# Side-chain swaps in a minibinder against a STAS domain

The surface covered by the binder was a largely hydrophobic patch of tyrosines, leucine and isoleucine, presented by two helices and their adjoining loops, with charged residues around the rim. It belonged to a STAS domain-containing protein from Bacteria candidate phyla, and the 74-residue minibinder laid its first two helices across it. All structures and binding outcomes here were predicted in silico by a model, and none was measured.

Target: MRIQAVEAIKDKKVSFFLPTGEIDEKEFSNIEDKFKQMIKAGDYNIIIDLSRVSHINYKVVGWLIDYQKKFKELGGDIKLVNVSAYLYDILRLYGFYPFEIYPSRRAALKSFA

Starting binder: SAEEREKERLLSQILAALRRAYQRLGQRPGKQAAYRRLARQIAELFQALKYNLGITLAQARERIEYLRSEIESN

In silico complex, binder last:
């Protein structure tokens, strides 16, 4: 899993996550560790690029929703890009998906401005 | 609890059904209508179980088996 900090827009630092393959509970544990580090550092703006993701465990979807709520309370957000039709269907299992979804990293990045 | 563990097991099986439907039908142009119909039913079952919308664990198990059969027959 690759995490990159790419740009400060105004005074907001945006972090990009590029997970690969299946996001199971173990892979989410790694993502969660980075989320906790970012909260301590005051970095609340996250883009997750799902272009290389083939599957997401249902518990992970729920945990991402919980963290999105946390980041929004802190003034940021978790936004998604490159969501495949299949991954949309996983999100729809919950009956809603509160994520802003963009067709590209650039579009998502500008949404934080 | 044993009931909570069984509920989690069934939710995992419902996601597995969606994955199987996608693998078998969702990537084939001639099967998109069947895939979308099954994906809707799978999501309805997931939500009914997850949000306690009047389904028993036994009913959920029956619905999972029905959906698995439908996925394989299409």
């Amino acid at each position: 899993m690759r995490i990159q900090a790419v740009e400060a827009i105004k005074d907001k630092k945006v972090s990009f996550f590029l997970p690969t393959g299946e996001i199971d509970e173990k892979e989410f544990s790694n993502i969660e560790d980075k989320f906790k580090q970012m909260i301590k550092a005051g970095d609340y703006n996250i883009i997750i690029d799902l272009s290389r993701v083939s599957h997401i465990n249902y518990k992970v979807v729920g945990w991402l929703i919980d963290y999105q709520k946390k980041f929004k309370e802190l003034g940021g957000d978790i936004k998604l890009v490159n969501v495949s039709a299949y991954l949309y269907d996983i999100l729809r299992l919950y009956g809603f998906y509160p994520f802003e979804i963009y067709p590209s990293r650039r579009a998502a990045l500008k949404s934080f401005a | 609890s044993a009931e909570e563990r069984e509920k989690e097991r069934l939710l995992s099986q419902i996601l597995a059904a969606l994955r199987r439907a996608y693998q078998r039908l969702g990537q084939r142009p001639g099967k998109q209508a069947a895939y979308r119909r099954l994906a809707r039913q799978i999501a309805e079952l997931f939500q009914a179980l997850k949000y306690n919308l009047g389904i028993t664990l036994a009913q959920a198990r029956e619905r999972i088996e029905y959906l698995r059969s439908e996925i394989e027959s299409n």

Each mutant carried one swap in the binder, made on the best design so far and compared with it.

## R to E at position 19

Swapping R to E at position 19 gave a mutant that underperformed in silico. On helix 1, the arginine had formed a salt bridge with the target's E22 and rested against H55 and Y86. Glutamate lost the bridge, only grazed those rings and probably repelled E22. A new salt bridge from the binder's R36 to the target's D89 did not compensate.

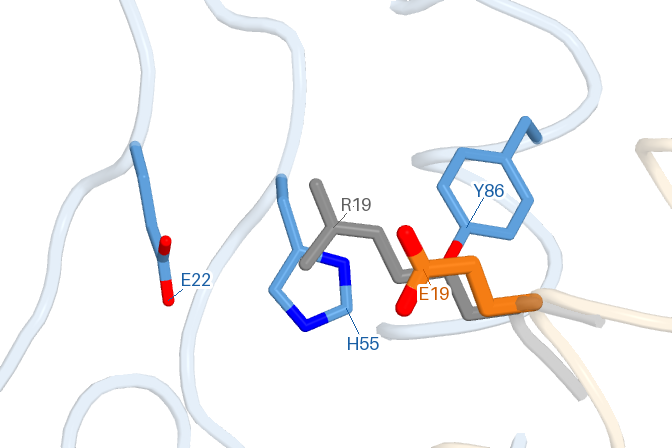
R to E at position 19 beside the target's E22, H55 and Y86, with the old side chain gray, the new one orange and target residues blue. Each close-up shows one of several predicted models, with close polar atoms joined by dashes; the text goes by what most predictions agree on, which may be fewer bonds.

## L to Y at position 11

With L to Y at position 11, the mutant held level in silico and was not kept. Both side chains lay against the target's Y58, suggesting that this helix 1 site had room for an aromatic ring.

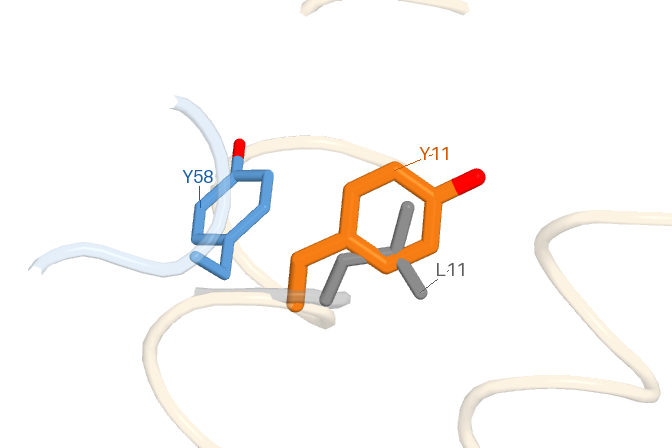
L to Y at position 11, with the target's Y58.

## Y to N at position 35

The mutant with Y to N at position 35 underperformed badly in silico. From helix 2, the tyrosine had leaned on the target's D89 and hydrogen-bonded to it. Asparagine bonded to Y86 instead, and the binder sat in a different pose. Tyrosine's reach may have helped set the original orientation.

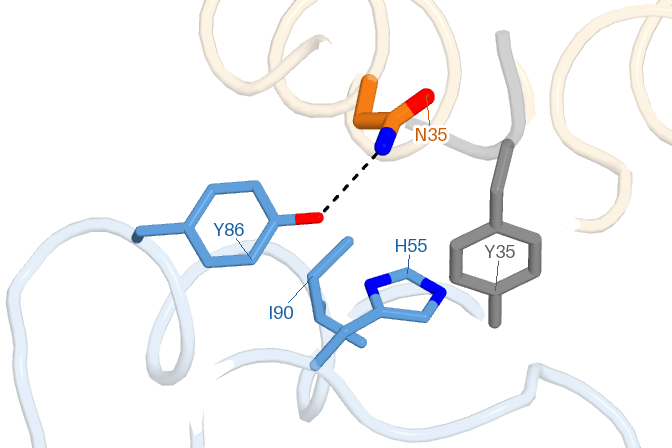
Y to N at position 35 near the target's H55, Y86 and I90, with the old binder superposed on the new pose.

## L to M at position 18

L to M at position 18 underperformed by a wide margin in silico. This helix 1 leucine had nestled among the target's Y86, D89, I90 and L93, whereas methionine kept only I90 and L93. Both are hydrophobic, so leucine's branched shape probably mattered.

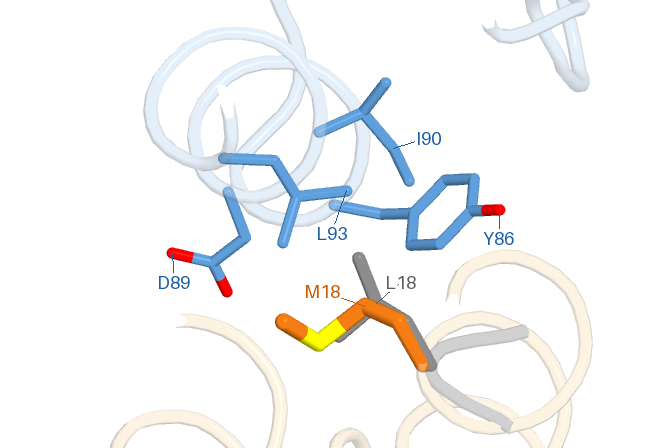
L to M at position 18, with the target's Y86, D89, I90 and L93.

## R to F at position 19

Changing R to F at position 19 made the design underperform severely in silico. The model could no longer place the binder reliably, leaving no new contacts to interpret. A bulky, nonpolar ring may have been ill suited to the rim beside the target's E22.

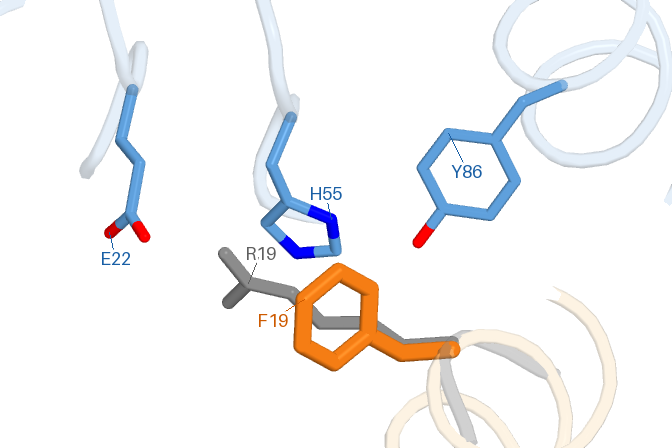
R to F at position 19, with the target's E22, H55 and Y86.

## L to T at position 11

The swap of L to T at position 11 underperformed heavily in silico. Threonine still touched the target's Y58, but the binder's L15, one turn along, lost contact with the target's H55, N57 and I90. Since tyrosine was tolerated, the site seemed to need a larger nonpolar surface than threonine offered.

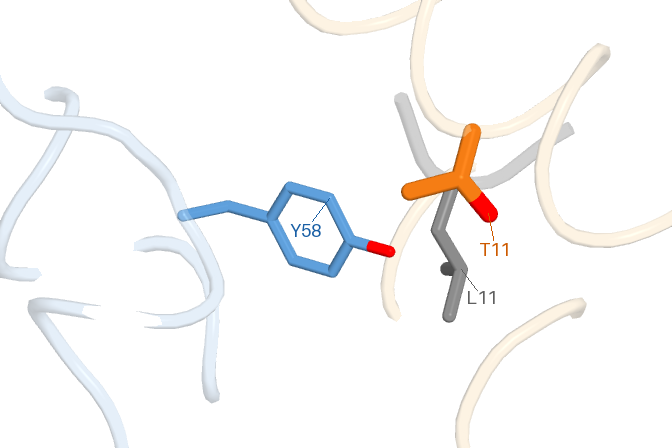
L to T at position 11, with the target's Y58.

## G to E at position 30

With G to E at position 30, the mutant outperformed the start in silico and became the best design so far. Neither residue made lasting contact with the target. The binder's R36 gained a salt bridge to the target's D89, while also approaching the like-charged R92. That pairing had appeared with E19 too, so it was an incomplete explanation. Glutamate favors helix more than glycine does and may have steadied helix 2.

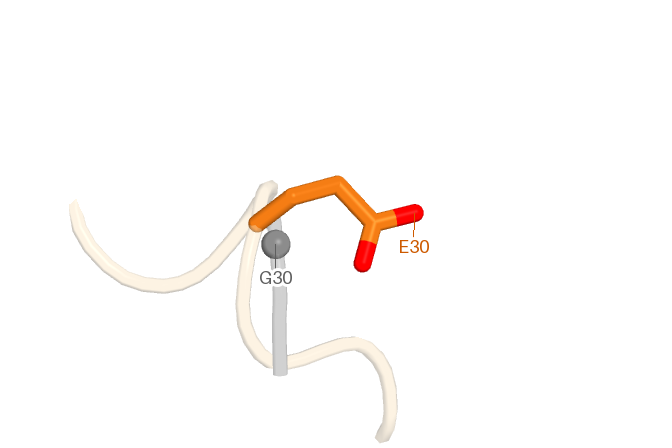
G to E at position 30, with no target residue near enough to draw.

## Q to L at position 47

Q to L at position 47 underperformed drastically in silico. On helix 2, the glutamine had hydrogen-bonded to the backbone of the target's R92 and L93 and lain against L93, Y94 and G95. Leucine's side chain cannot make such bonds, which may be why the mutant had no dependable placement.

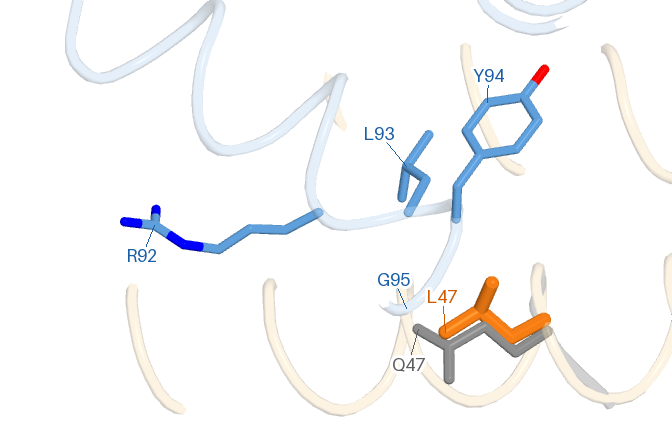
Q to L at position 47, overlaid on the earlier pose with the target's R92, L93, Y94 and G95.

## L to Y at position 18

The mutant carrying L to Y at position 18 greatly underperformed in silico. Its docking was too uncertain to read. The space that leucine had filled among the target's Y86, D89, I90 and L93 was probably too tight for a ring.

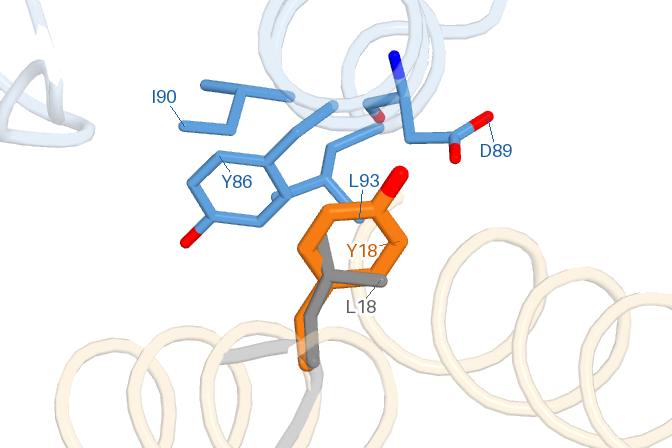
L to Y at position 18, overlaid on the earlier pose with the target's Y86, D89, I90 and L93.

## E to K at position 8

Swapping E to K at position 8 left the design underperforming markedly in silico. A backbone hydrogen bond with the target's Y58 survived, but the salt bridge that this helix 1 glutamate had by then formed with the target's K59 was gone. Lysine facing lysine probably turned attraction into repulsion.

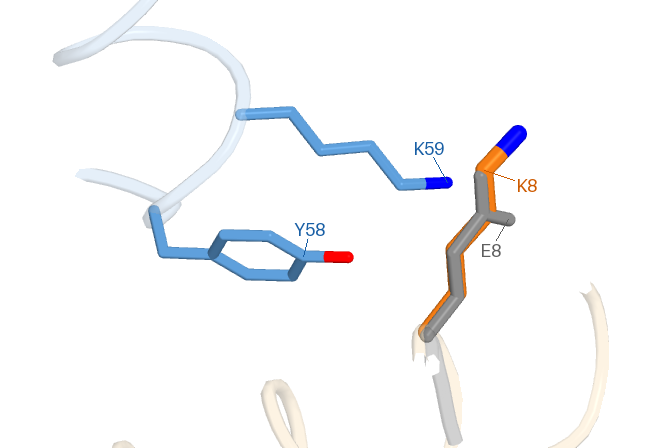
E to K at position 8, with the target's Y58 and K59.

## L to Q at position 15

L to Q at position 15 outperformed in silico and joined E30 in the best design so far. Like leucine, glutamine lay against the target's H55, N57 and Y58, though it traded I90 for L93. It also hydrogen-bonded to the backbone of I56 and Y58. Its amide apparently satisfied polar main-chain groups that leucine could only cover.

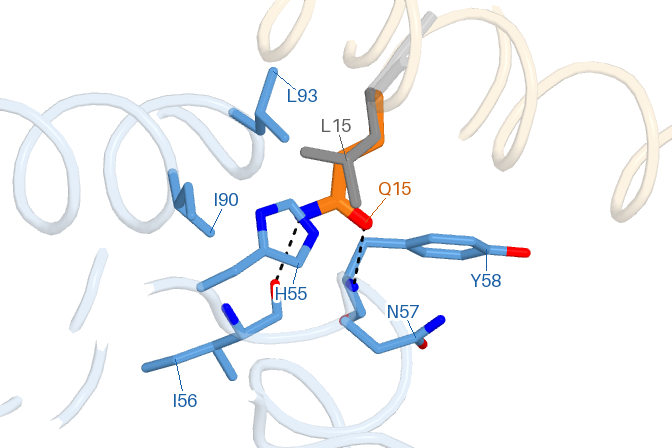
L to Q at position 15, with the target's H55, I56, N57, Y58, I90 and L93.

## F to H at position 46

With F to H at position 46, the mutant underperformed steeply in silico. The helix 2 phenylalanine had spanned the target's Y58, L93 and Y94. Histidine kept only L93, adding a hydrogen bond to its backbone, while the binder's L11 and Q15 lost some of their hold on the target. A polar ring seemed a poor match for this hydrophobic patch.

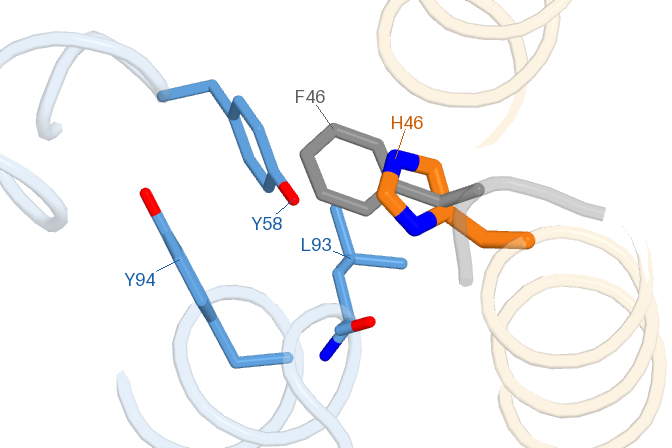
F to H at position 46, with the target's Y58, L93 and Y94.

## I to V at position 42

I to V at position 42 made no appreciable difference in silico and was set aside. Either side chain merely brushed the target's L93 from helix 2, so there was probably little to lose by trimming a methyl group.

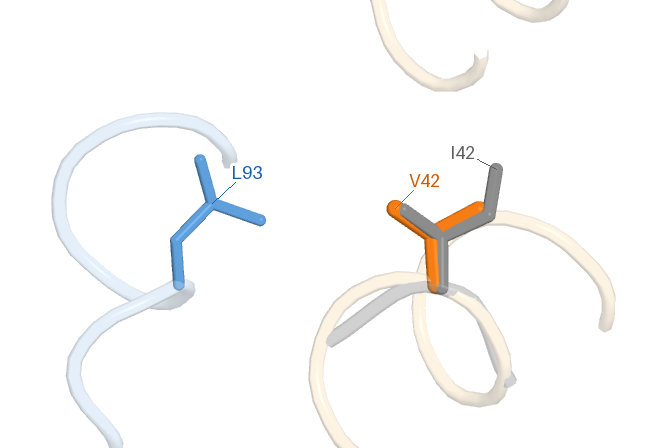
I to V at position 42, with the target's L93.

## A to L at position 21

The mutant with A to L at position 21 roughly matched the best design so far in silico, without replacing it. Neither residue engaged the target consistently from this part of helix 1, so the extra bulk apparently went unused.

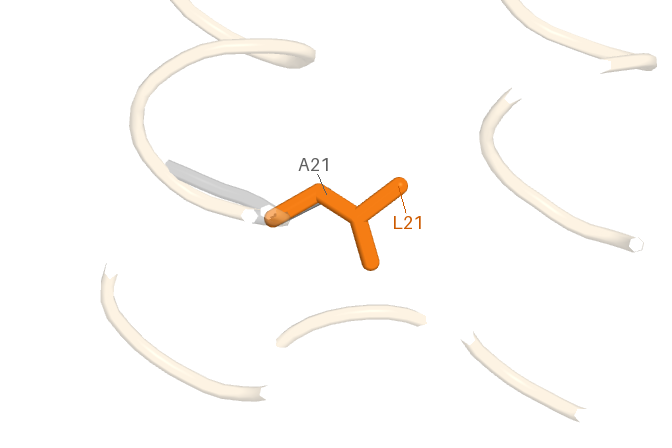
A to L at position 21, with no target residue near enough to draw.

## L to K at position 18

Changing L to K at position 18 produced a mutant that underperformed sharply in silico, and its position on the target was uncertain. Although the target's D89 was nearby, burying a charge beside I90 and L93 was probably costly. With methionine and tyrosine also faring poorly, the site appeared selective for both shape and hydrophobicity.

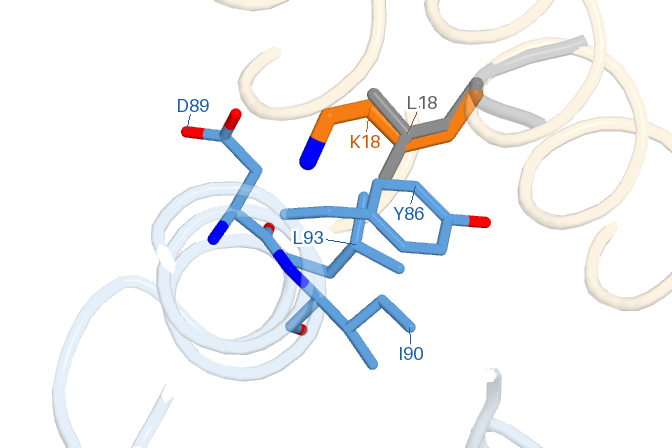
L to K at position 18, overlaid on the earlier pose with the target's Y86, D89, I90 and L93.

## F to A at position 46

F to A at position 46 underperformed in silico, though less than histidine had. Alanine reached the target's L93 but neither Y58 nor Y94, and the binder's Q47 lost its bond to the target's L93 backbone. Leaving a gap may have cost less than inserting a polar ring.

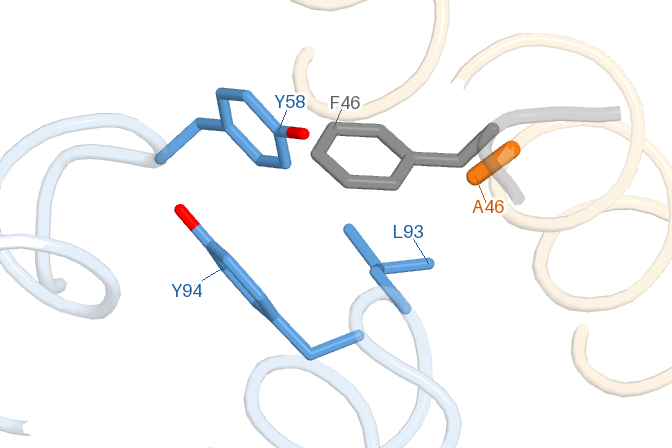
F to A at position 46, with the target's Y58, L93 and Y94.

## Y to K at position 51

With Y to K at position 51, the design stayed about even in silico, and tyrosine was retained. From helix 2 it had touched the target's Y94 and hydrogen-bonded to its backbone, whereas lysine found no stable partner. The binder's K50 came to rest on Y94 and its E8 regained the bridge to the target's K59, perhaps offsetting the loss.

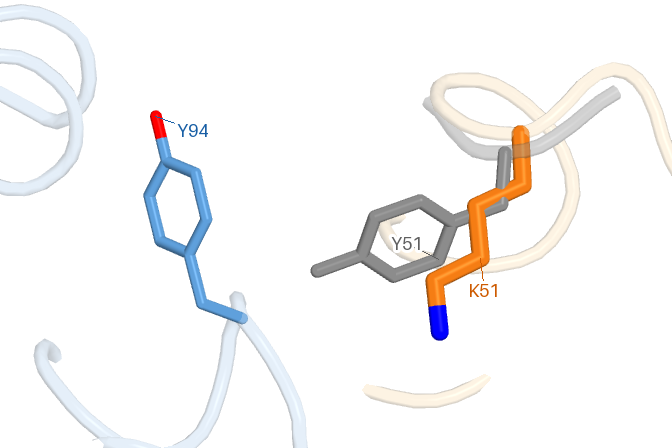
Y to K at position 51, with the target's Y94.

## R to N at position 19

The swap of R to N at position 19 ran level in silico and was not carried forward. Asparagine gave up the target's E22 and H55 but hydrogen-bonded to Y86. The salt bridge thus seemed replaceable, and the trouble with glutamate and phenylalanine more likely lay in what they introduced.

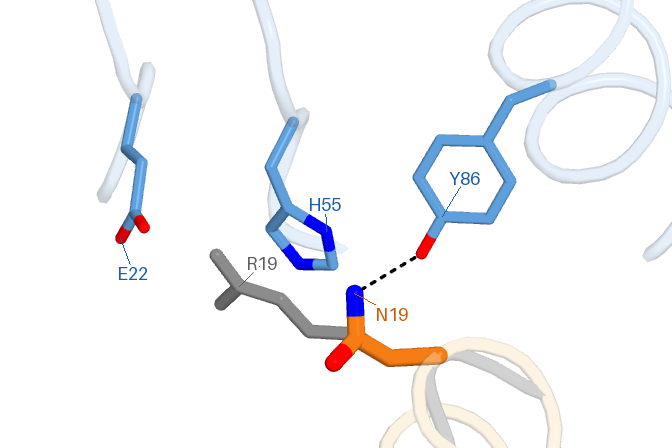
R to N at position 19, with the target's E22, H55 and Y86.

## The final design and the target's preferences

The best design overall combined G to E at position 30 with L to Q at position 15. It far outperformed the start in silico, with a confidently predicted interface.

Final binder: SAEEREKERLLSQIQAALRRAYQRLGQRPEKQAAYRRLARQIAELFQALKYNLGITLAQARERIEYLRSEIESN

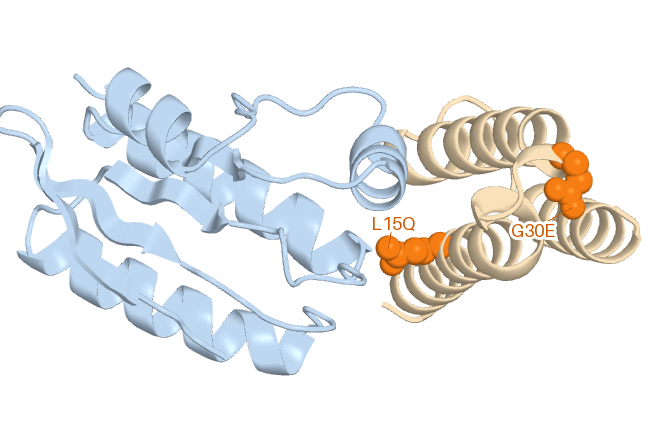
The final complex, with the target pale blue, the binder pale orange and the swapped side chains at positions 15 and 30 as orange spheres.

The predictions favored a closely fitted hydrophobic center on the binder: leucine at 18 against the target's I90 and L93, phenylalanine at 46 across Y58, L93 and Y94, and leucine or tyrosine at 11 against Y58. Around it, they favored glutamines at 15 and 47 bonding to the target's backbone, and tyrosine at 35 reaching D89. At the rim, they preferred glutamate at 8 near the target's K59, and arginine or asparagine at 19. Glutamate at 30 helped without steady contact, while 21, 42 and 51 tolerated the swaps tried.

The predictions argued against facing the target's E22 or K59 with a like charge, putting phenylalanine at 19, shortening the tyrosine at 35, removing the amide at 47, and making the hydrophobic center smaller, more polar or, at 18, differently shaped.